Interviewer: The target is the PhoU domain-containing protein from Anseongella ginsenosidimutans.

Target sequence: MGIGAWMLKASFAIRIIRELFTKTVCMGLITIELEEAEIAALVDLLDSLRHFNEQMPRDFSIIVQHALMDSVKAGCLEMETAFDVFGHISRVTADIAYSNERIIDQLNTFSTALERA

Starting minibinder: MTEEERDDRIKRIQLEHYREDIETIIEQYGGRSEQIKRLAEVIKEKIDRMLESNGFISEEAFKKIMRALFKLLVLVQELEDEEEEEEQ

Here is the predicted structure of the unmutated complex.
């Protein structure tokens, strides 16, 4: 697939998303005609975005958790201090996940609607 | 939403994520360490009861669970470290 064809498909998807966002307030129902391959690509993109928003905060917490435990085993960090830091980081990552909840809900709703179309 | 309600929702997200991690720990390490299996099952049961509750999760109860979870994770890493040393 050449760069020009990729740019046309990305531009098409961005334009559709922009049109849907603009028209939802005014019209109620909006009908858009999409080829089967375009629907599949949008579903794949939405699934990737949903996965990223769900997993990224947990992936960061796991990395920090490992580093804290390595430091305790090396004698460089007291266990109680490691627990306090673990608790703080865990709270930060959960706060990020909470902030992403609405985004995830919107992605799931949109993906479901595309699959029914 | 009040700050108290937001804090409670965040705690519930933390507990849900760790419940999933504990299920994975039981699957991967439960046959290799009875100590890990028993502690993981106790923590999971307590998390399940806290998530089923309709009231705000108390800070004291939450901190106790997080401390037990941290102890579980230390045990898992100790088992992994011992196995690596034996393979070398």
């Amino acid at each position: 697939m050449g760069i020009g064809a990729w740019m046309l498909k990305a531009s098409f998807a961005i334009r559709i998303i922009r049109e849907l966002f603009t028209k939802t307030v005014c019209m109620g129902l909006i009908t858009i005609e999409l080829e089967e391959a375009e629907i599949a690509a949008l579903v794949d993109l939405l699934d990737s975005l949903r996965h990223f928003n769900e997993q990224m905060p947990r992936d960061f917490s796991i990395i920090v958790q490992h580093a804290l435990m390595d430091s305790v085993k090396a004698g460089c960090l007291e266990m109680e201090t490691a627990f306090d830091v673990f608790g703080h980081i865990s709270r930060v990552t959960a706060d990020i996940a909470y902030s992403n909840e609405r985004i995830i809900d919107q992605l799931n709703t949109f993906s479901t609607a595309l699959e029914r179309a | 939403m009040t700050e108290e309600e937001r804090d409670d929702r965040i705690k519930r997200i933390q507990l849900e994520h760790y419940r999933e991690d504990i299920e994975t720990i039981i699957e991967q390490y439960g046959g290799r360490s009875e100590q890990i299996k028993r502690l993981a099952e106790v923590i999971k049961e307590k998390i399940d009861r806290m998530l089923e509750s309709n009231g705000f999760i108390s800070e004291e109860a939450f901190k106790k669970i997080m401390r037990a979870l941290f102890k579980l994770l230390v045990l898992v890493q100790e088992l992994e470290d011992e196995e690596e040393e034996e393979e070398q």

All structures and changes in binding discussed here are computed, not measured.

What does Lys63Arg in the binder do?

Designer: It comes out level in the prediction, so the start remains our reference. The start has no reliable placement on the target, and the new arginine, in helix 3, only grazes target Phe83.

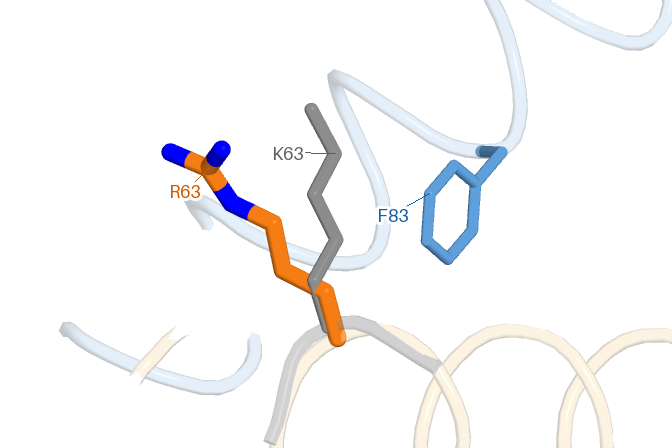
Lys63Arg beside target Phe83, with the old side chain gray, the new one orange and the target residue blue. Each close-up shows one of several predicted models, with close polar atoms joined by dashes; only those that persist from model to model count as bonds in the text.

Interviewer: What about Gln14Ser/Lys63Leu/Arg67Val?

Designer: That design comes out behind and is dropped. It alters helices 1 and 3, but neither it nor the reference docks convincingly, so contacts cannot explain the difference.

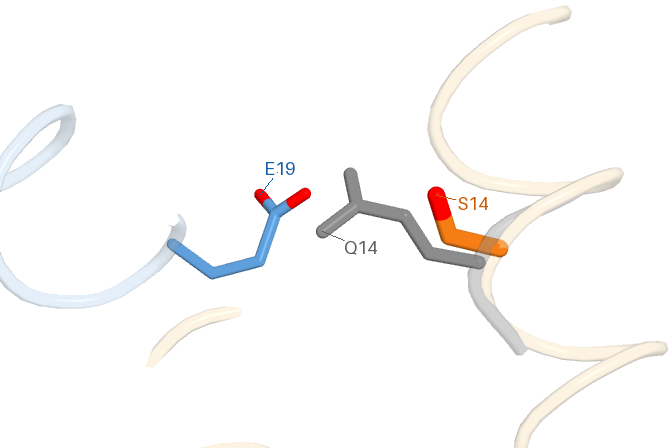
Gln14Ser with target Glu19, the old binder overlaid on the new pose.

Interviewer: And Leu73Phe, in helix 3?

Designer: The prediction hardly moves, and Leu73 stays. With the larger aromatic side chain, the binder's placement is still uncertain.

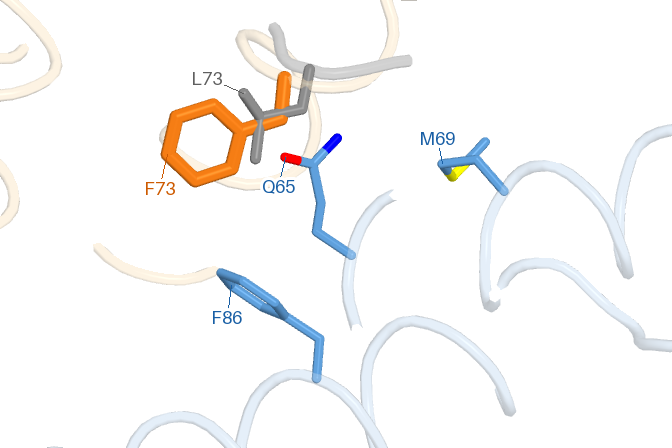
Leu73Phe with target Gln65, Met69 and Phe86.

Interviewer: How does Tyr18His fare, in helix 1?

Designer: It is far more likely to bind, by the model, and becomes the reference. The binder now has a defined pose, with His18 resting against target Phe86 and hydrogen-bonding to target Ser90. A compact ring with polar nitrogens plausibly suits a spot where an aromatic side chain adjoins a hydroxyl.

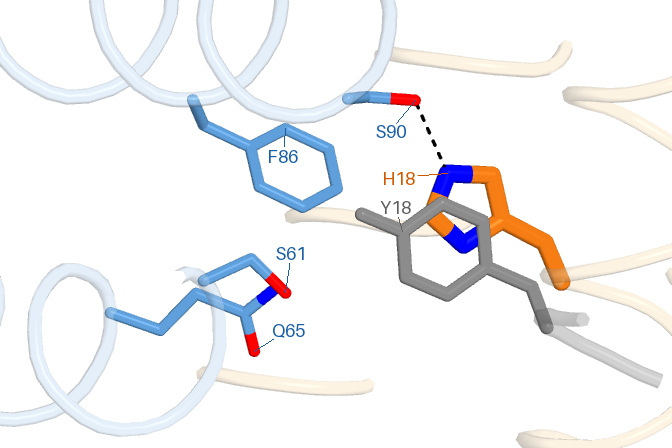
Tyr18His with target Ser61, Gln65, Phe86 and Ser90.

Interviewer: With His18 in place, what does Met66Glu do?

Designer: It ties in the prediction and is not kept. The helix 3 methionine lies against target Phe83 and Phe86, whereas glutamate reaches only Phe83. Binder His18 also loses its packing with Phe86, and binder Lys63 with Phe83. The contacts don't explain why those losses cost so little.

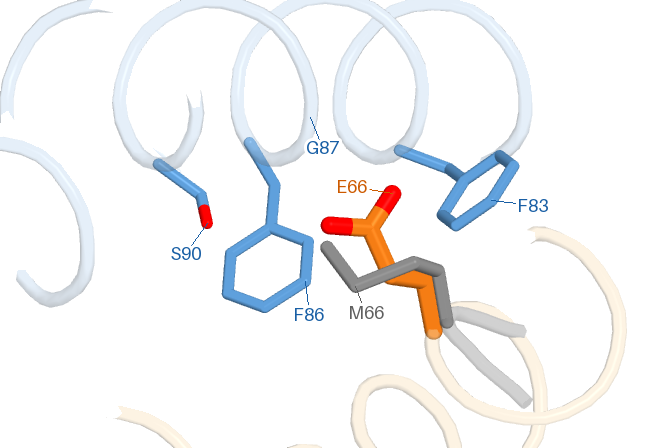
Met66Glu with target Phe83, Phe86, Gly87 and Ser90.

Interviewer: What about Lys63Arg on this reference?

Designer: By the model, it is about as likely to bind, so lysine stays. Both residues touch target Phe83, and arginine adds salt bridges to target Glu80 and Asp84. These may barely repay the cost of drawing charges out of water.

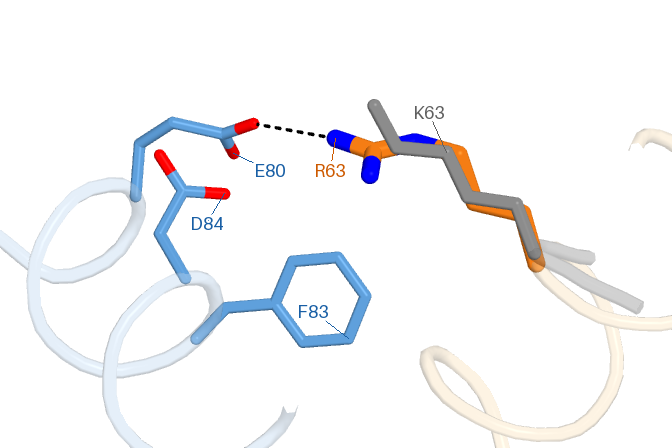
Lys63Arg with target Glu80, Phe83 and Asp84.

Interviewer: And Arg67Tyr, a helical turn along?

Designer: Predicted binding is essentially unchanged, and Arg67 remains. Tyrosine preserves the contact with target Phe83 but gives up the salt bridge to target Glu80, suggesting that this bridge is dispensable.

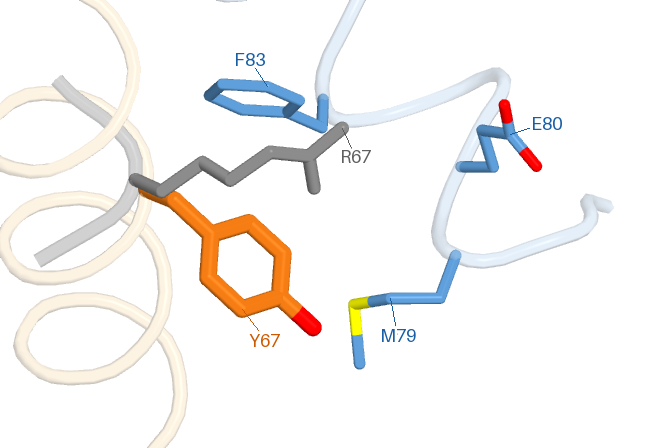
Arg67Tyr with target Met79, Glu80 and Phe83.

Interviewer: Back in helix 1, what happens with Ile10Leu?

Designer: It comes out even, so the reference keeps isoleucine. These equally sized hydrophobic residues both nestle against target Arg91, Ala94, Asp95 and Tyr98. Elsewhere, binder Gln14 gains a hydrogen bond to target Arg91 and binder Asp81 meets target Lys73, while binder His17 loses its packing against target Ala94.

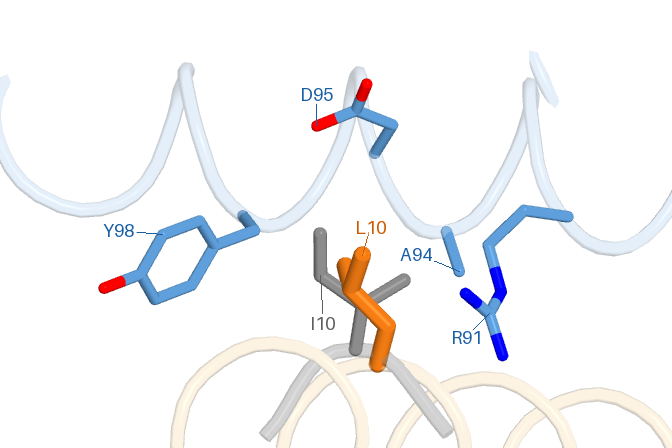
Ile10Leu with target Arg91, Ala94, Asp95 and Tyr98.

Interviewer: And Ile10Gly?

Designer: That falls far behind in the prediction and is discarded. Lacking a side chain, glycine only brushes target Ala94, Ala97 and Tyr98. The pose shifts: binder Ile13 trades target Ala94 and Tyr98 for Ala97, binder Gln14 loses its hydrogen bond to target Ser90, and binder Asp7 approaches the like-charged target Asp95. Binder Met1 settles against Tyr98, apparently without compensating. Bulk at position 10 probably anchors the helix, which glycine may also loosen.

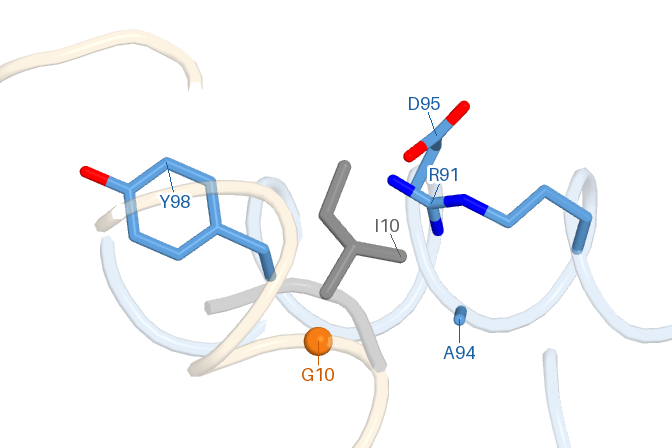
Ile10Gly with target Arg91, Ala94, Asp95 and Tyr98.

Interviewer: What does Arg9Lys do next door?

Designer: The model finds it neither more nor less likely to bind, and Arg9 stays. Lysine still leans on target Tyr98 but lacks arginine's salt bridge to target Glu101, so that charge pair seems to contribute little.

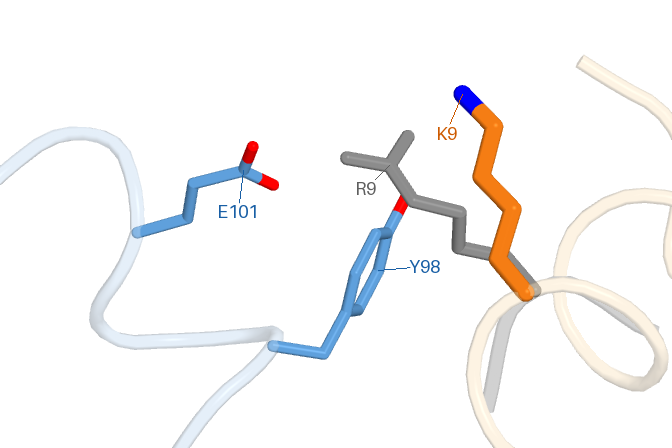
Arg9Lys with target Tyr98 and Glu101.

Interviewer: How about Met1Glu/Arg6Lys/Gln77Ser?

Designer: This design comes out ahead in the prediction, and all three substitutions enter the reference. In the opening loop, Glu1 hydrogen-bonds to target Tyr98, which methionine only skimmed. In helix 1, Lys6 keeps arginine's contact with Tyr98 but loses its salt bridge to target Asp95.

In helix 3, Ser77 stays against target Met69 and hydrogen-bonds to target Lys73, where glutamine bonded to target His66. Binder Asp81 also gains packing against Lys73. The new polar contacts may help, but no single substitution can be credited.

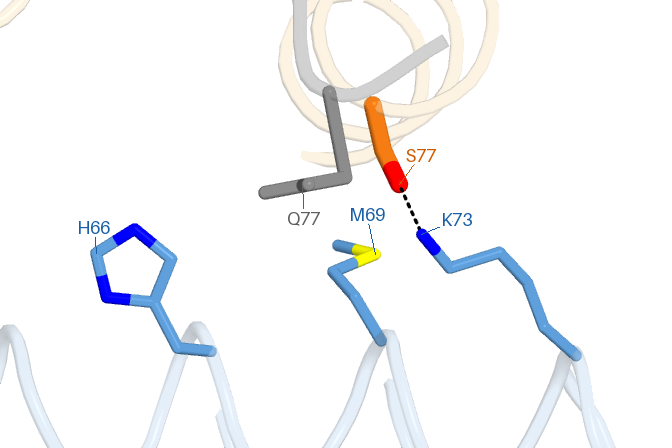
Gln77Ser with target His66, Met69 and Lys73.

Interviewer: What comes of Glu1Ile/Gln14Tyr/Lys63Gln?

Designer: It is far less likely to bind, by the model, and none of it carries forward. In the reference, Glu1 bonds to target Tyr98, Lys63 touches target Phe83, and Gln14 fits against target Ser90, Arg91 and Ala94, hydrogen-bonding to the serine. Afterward there is no dependable pose. Tyrosine might crowd that site, but the three effects cannot be separated.

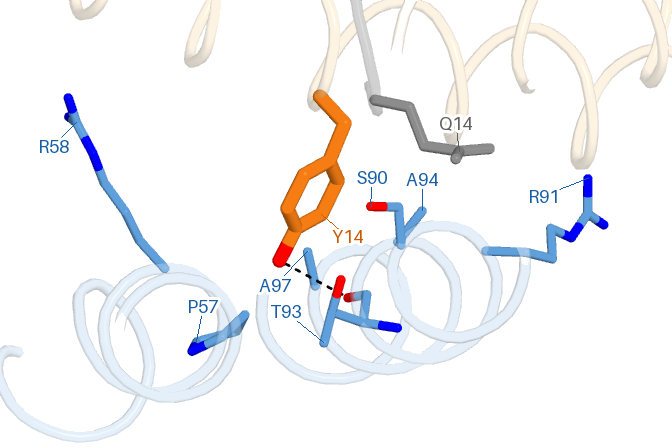
Gln14Tyr with target Pro57, Arg58, Ser90, Arg91, Thr93, Ala94 and Ala97.

Interviewer: And Gln14Ile alone?

Designer: The prediction puts it far behind, so Gln14 stays. This one substitution is enough to leave the docking uncertain. Isoleucine's side chain cannot hydrogen-bond to target Ser90, and its branching near the backbone may fit poorly.

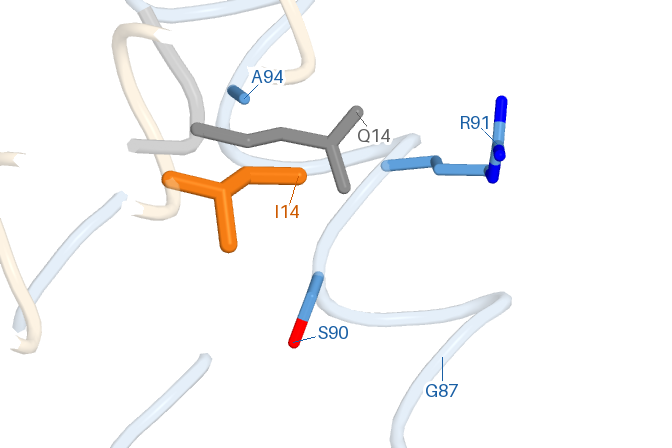
Gln14Ile with target Gly87, Ser90, Arg91 and Ala94.

Interviewer: What about Gln14Glu?

Designer: It draws level in the prediction, leaving the reference unchanged. Glutamate has nearly glutamine's shape and retains both the packing and the bond to target Ser90. It adds a salt bridge to target Arg91 and a hydrogen bond to that residue's backbone, without evident benefit. I infer that reach and hydrogen bonding matter more here than charge.

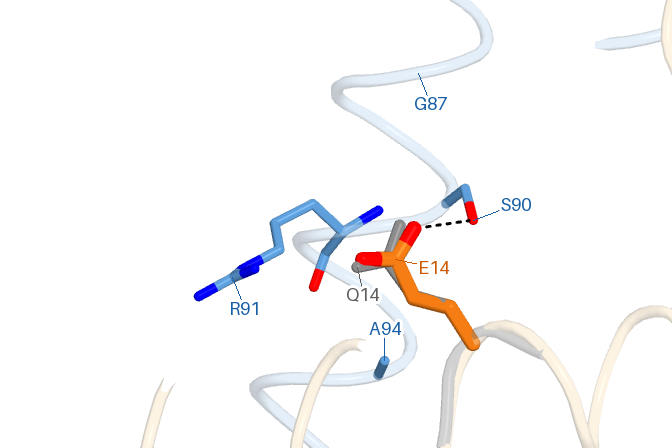
Gln14Glu with target Gly87, Ser90, Arg91 and Ala94.

Interviewer: Further along helix 1, how does Asp21Gln fare?

Designer: By the model it is more likely to bind, and it becomes the reference. Aspartate forms a salt bridge with target Arg58, while the longer, neutral glutamine hydrogen-bonds to target Gln65 instead. The backbone of binder His17 also loses a hydrogen bond to Arg58. Pairing the two amides may suit this site better, though the contacts alone don't establish why.

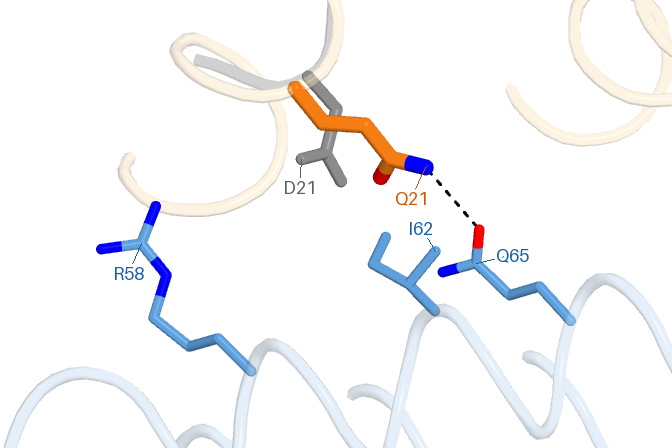
Asp21Gln with target Arg58, Ile62 and Gln65.

Interviewer: And Glu1Leu/Lys6Ile/Ile10Tyr?

Designer: It comes out behind in the prediction and is set aside. Leu1 and Ile6 scarcely reach target Tyr98, where Glu1 made a hydrogen bond and Lys6 lay close. Tyr10 still meets target Arg91, Asp95 and Tyr98 and adds a hydrogen bond to Asp95, but loses target Ala94. Binder Gln14 gains a bond to Arg91. The thinner contact around Tyr98 and Ala94 may outweigh those additions, though no substitution is tested alone.

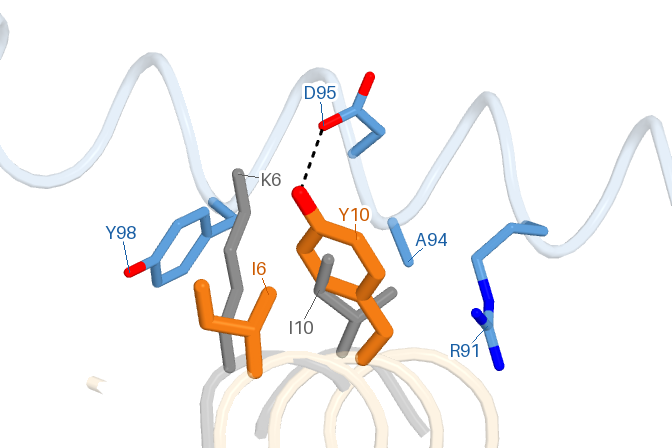
Ile10Tyr and Lys6Ile with target Arg91, Ala94, Asp95 and Tyr98.

Interviewer: Which design is best overall?

Designer: The one carrying Met1Glu/Arg6Lys/Tyr18His/Asp21Gln/Gln77Ser. It comes out far ahead of the start in the prediction, with a confidently modelled interface.

Its sequence: ETEEEKDDRIKRIQLEHHREQIETIIEQYGGRSEQIKRLAEVIKEKIDRMLESNGFISEEAFKKIMRALFKLLVLVSELEDEEEEEEQ

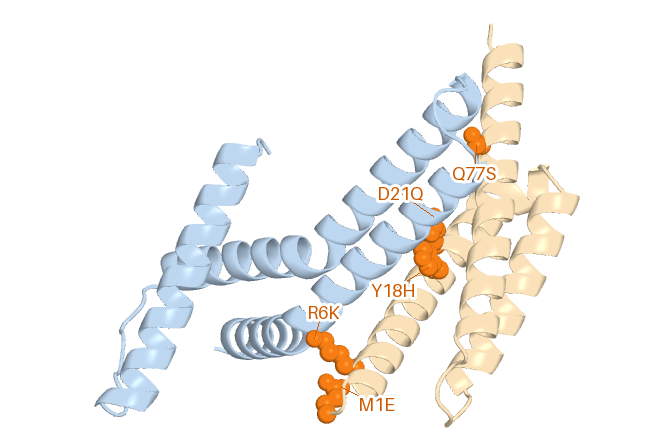
The whole final complex, with the target pale blue, the binder pale orange and side chains that differ from the start as orange spheres.

Interviewer: What does this target want from a binder?

Designer: The predictions favor two helices sharing the interface. On binder helix 1, the clearest preferences are histidine over tyrosine at 18, against target Phe86 and Ser90; glutamine or glutamate at 14, bonding to Ser90; and isoleucine or leucine at 10, against target Ala94 and Tyr98. They also favor glutamine over aspartate at 21, facing target Gln65, and binder Glu1, Lys6 and Ser77 as a group.

On helix 3, binder Met66, Leu69, Phe70, Leu73 and Val74 cover the hydrophobic patch around target Met69, Met79, Phe83 and Phe86. Their individual needs are less certain, and position 66 tolerates glutamate.

The predictions argue against glycine at 10, isoleucine at 14, and making positions 1 and 6 hydrophobic while placing tyrosine at 10. They give little reward for simply adding salt bridges, and appear to favor side chains whose size and hydrogen bonding fit the site.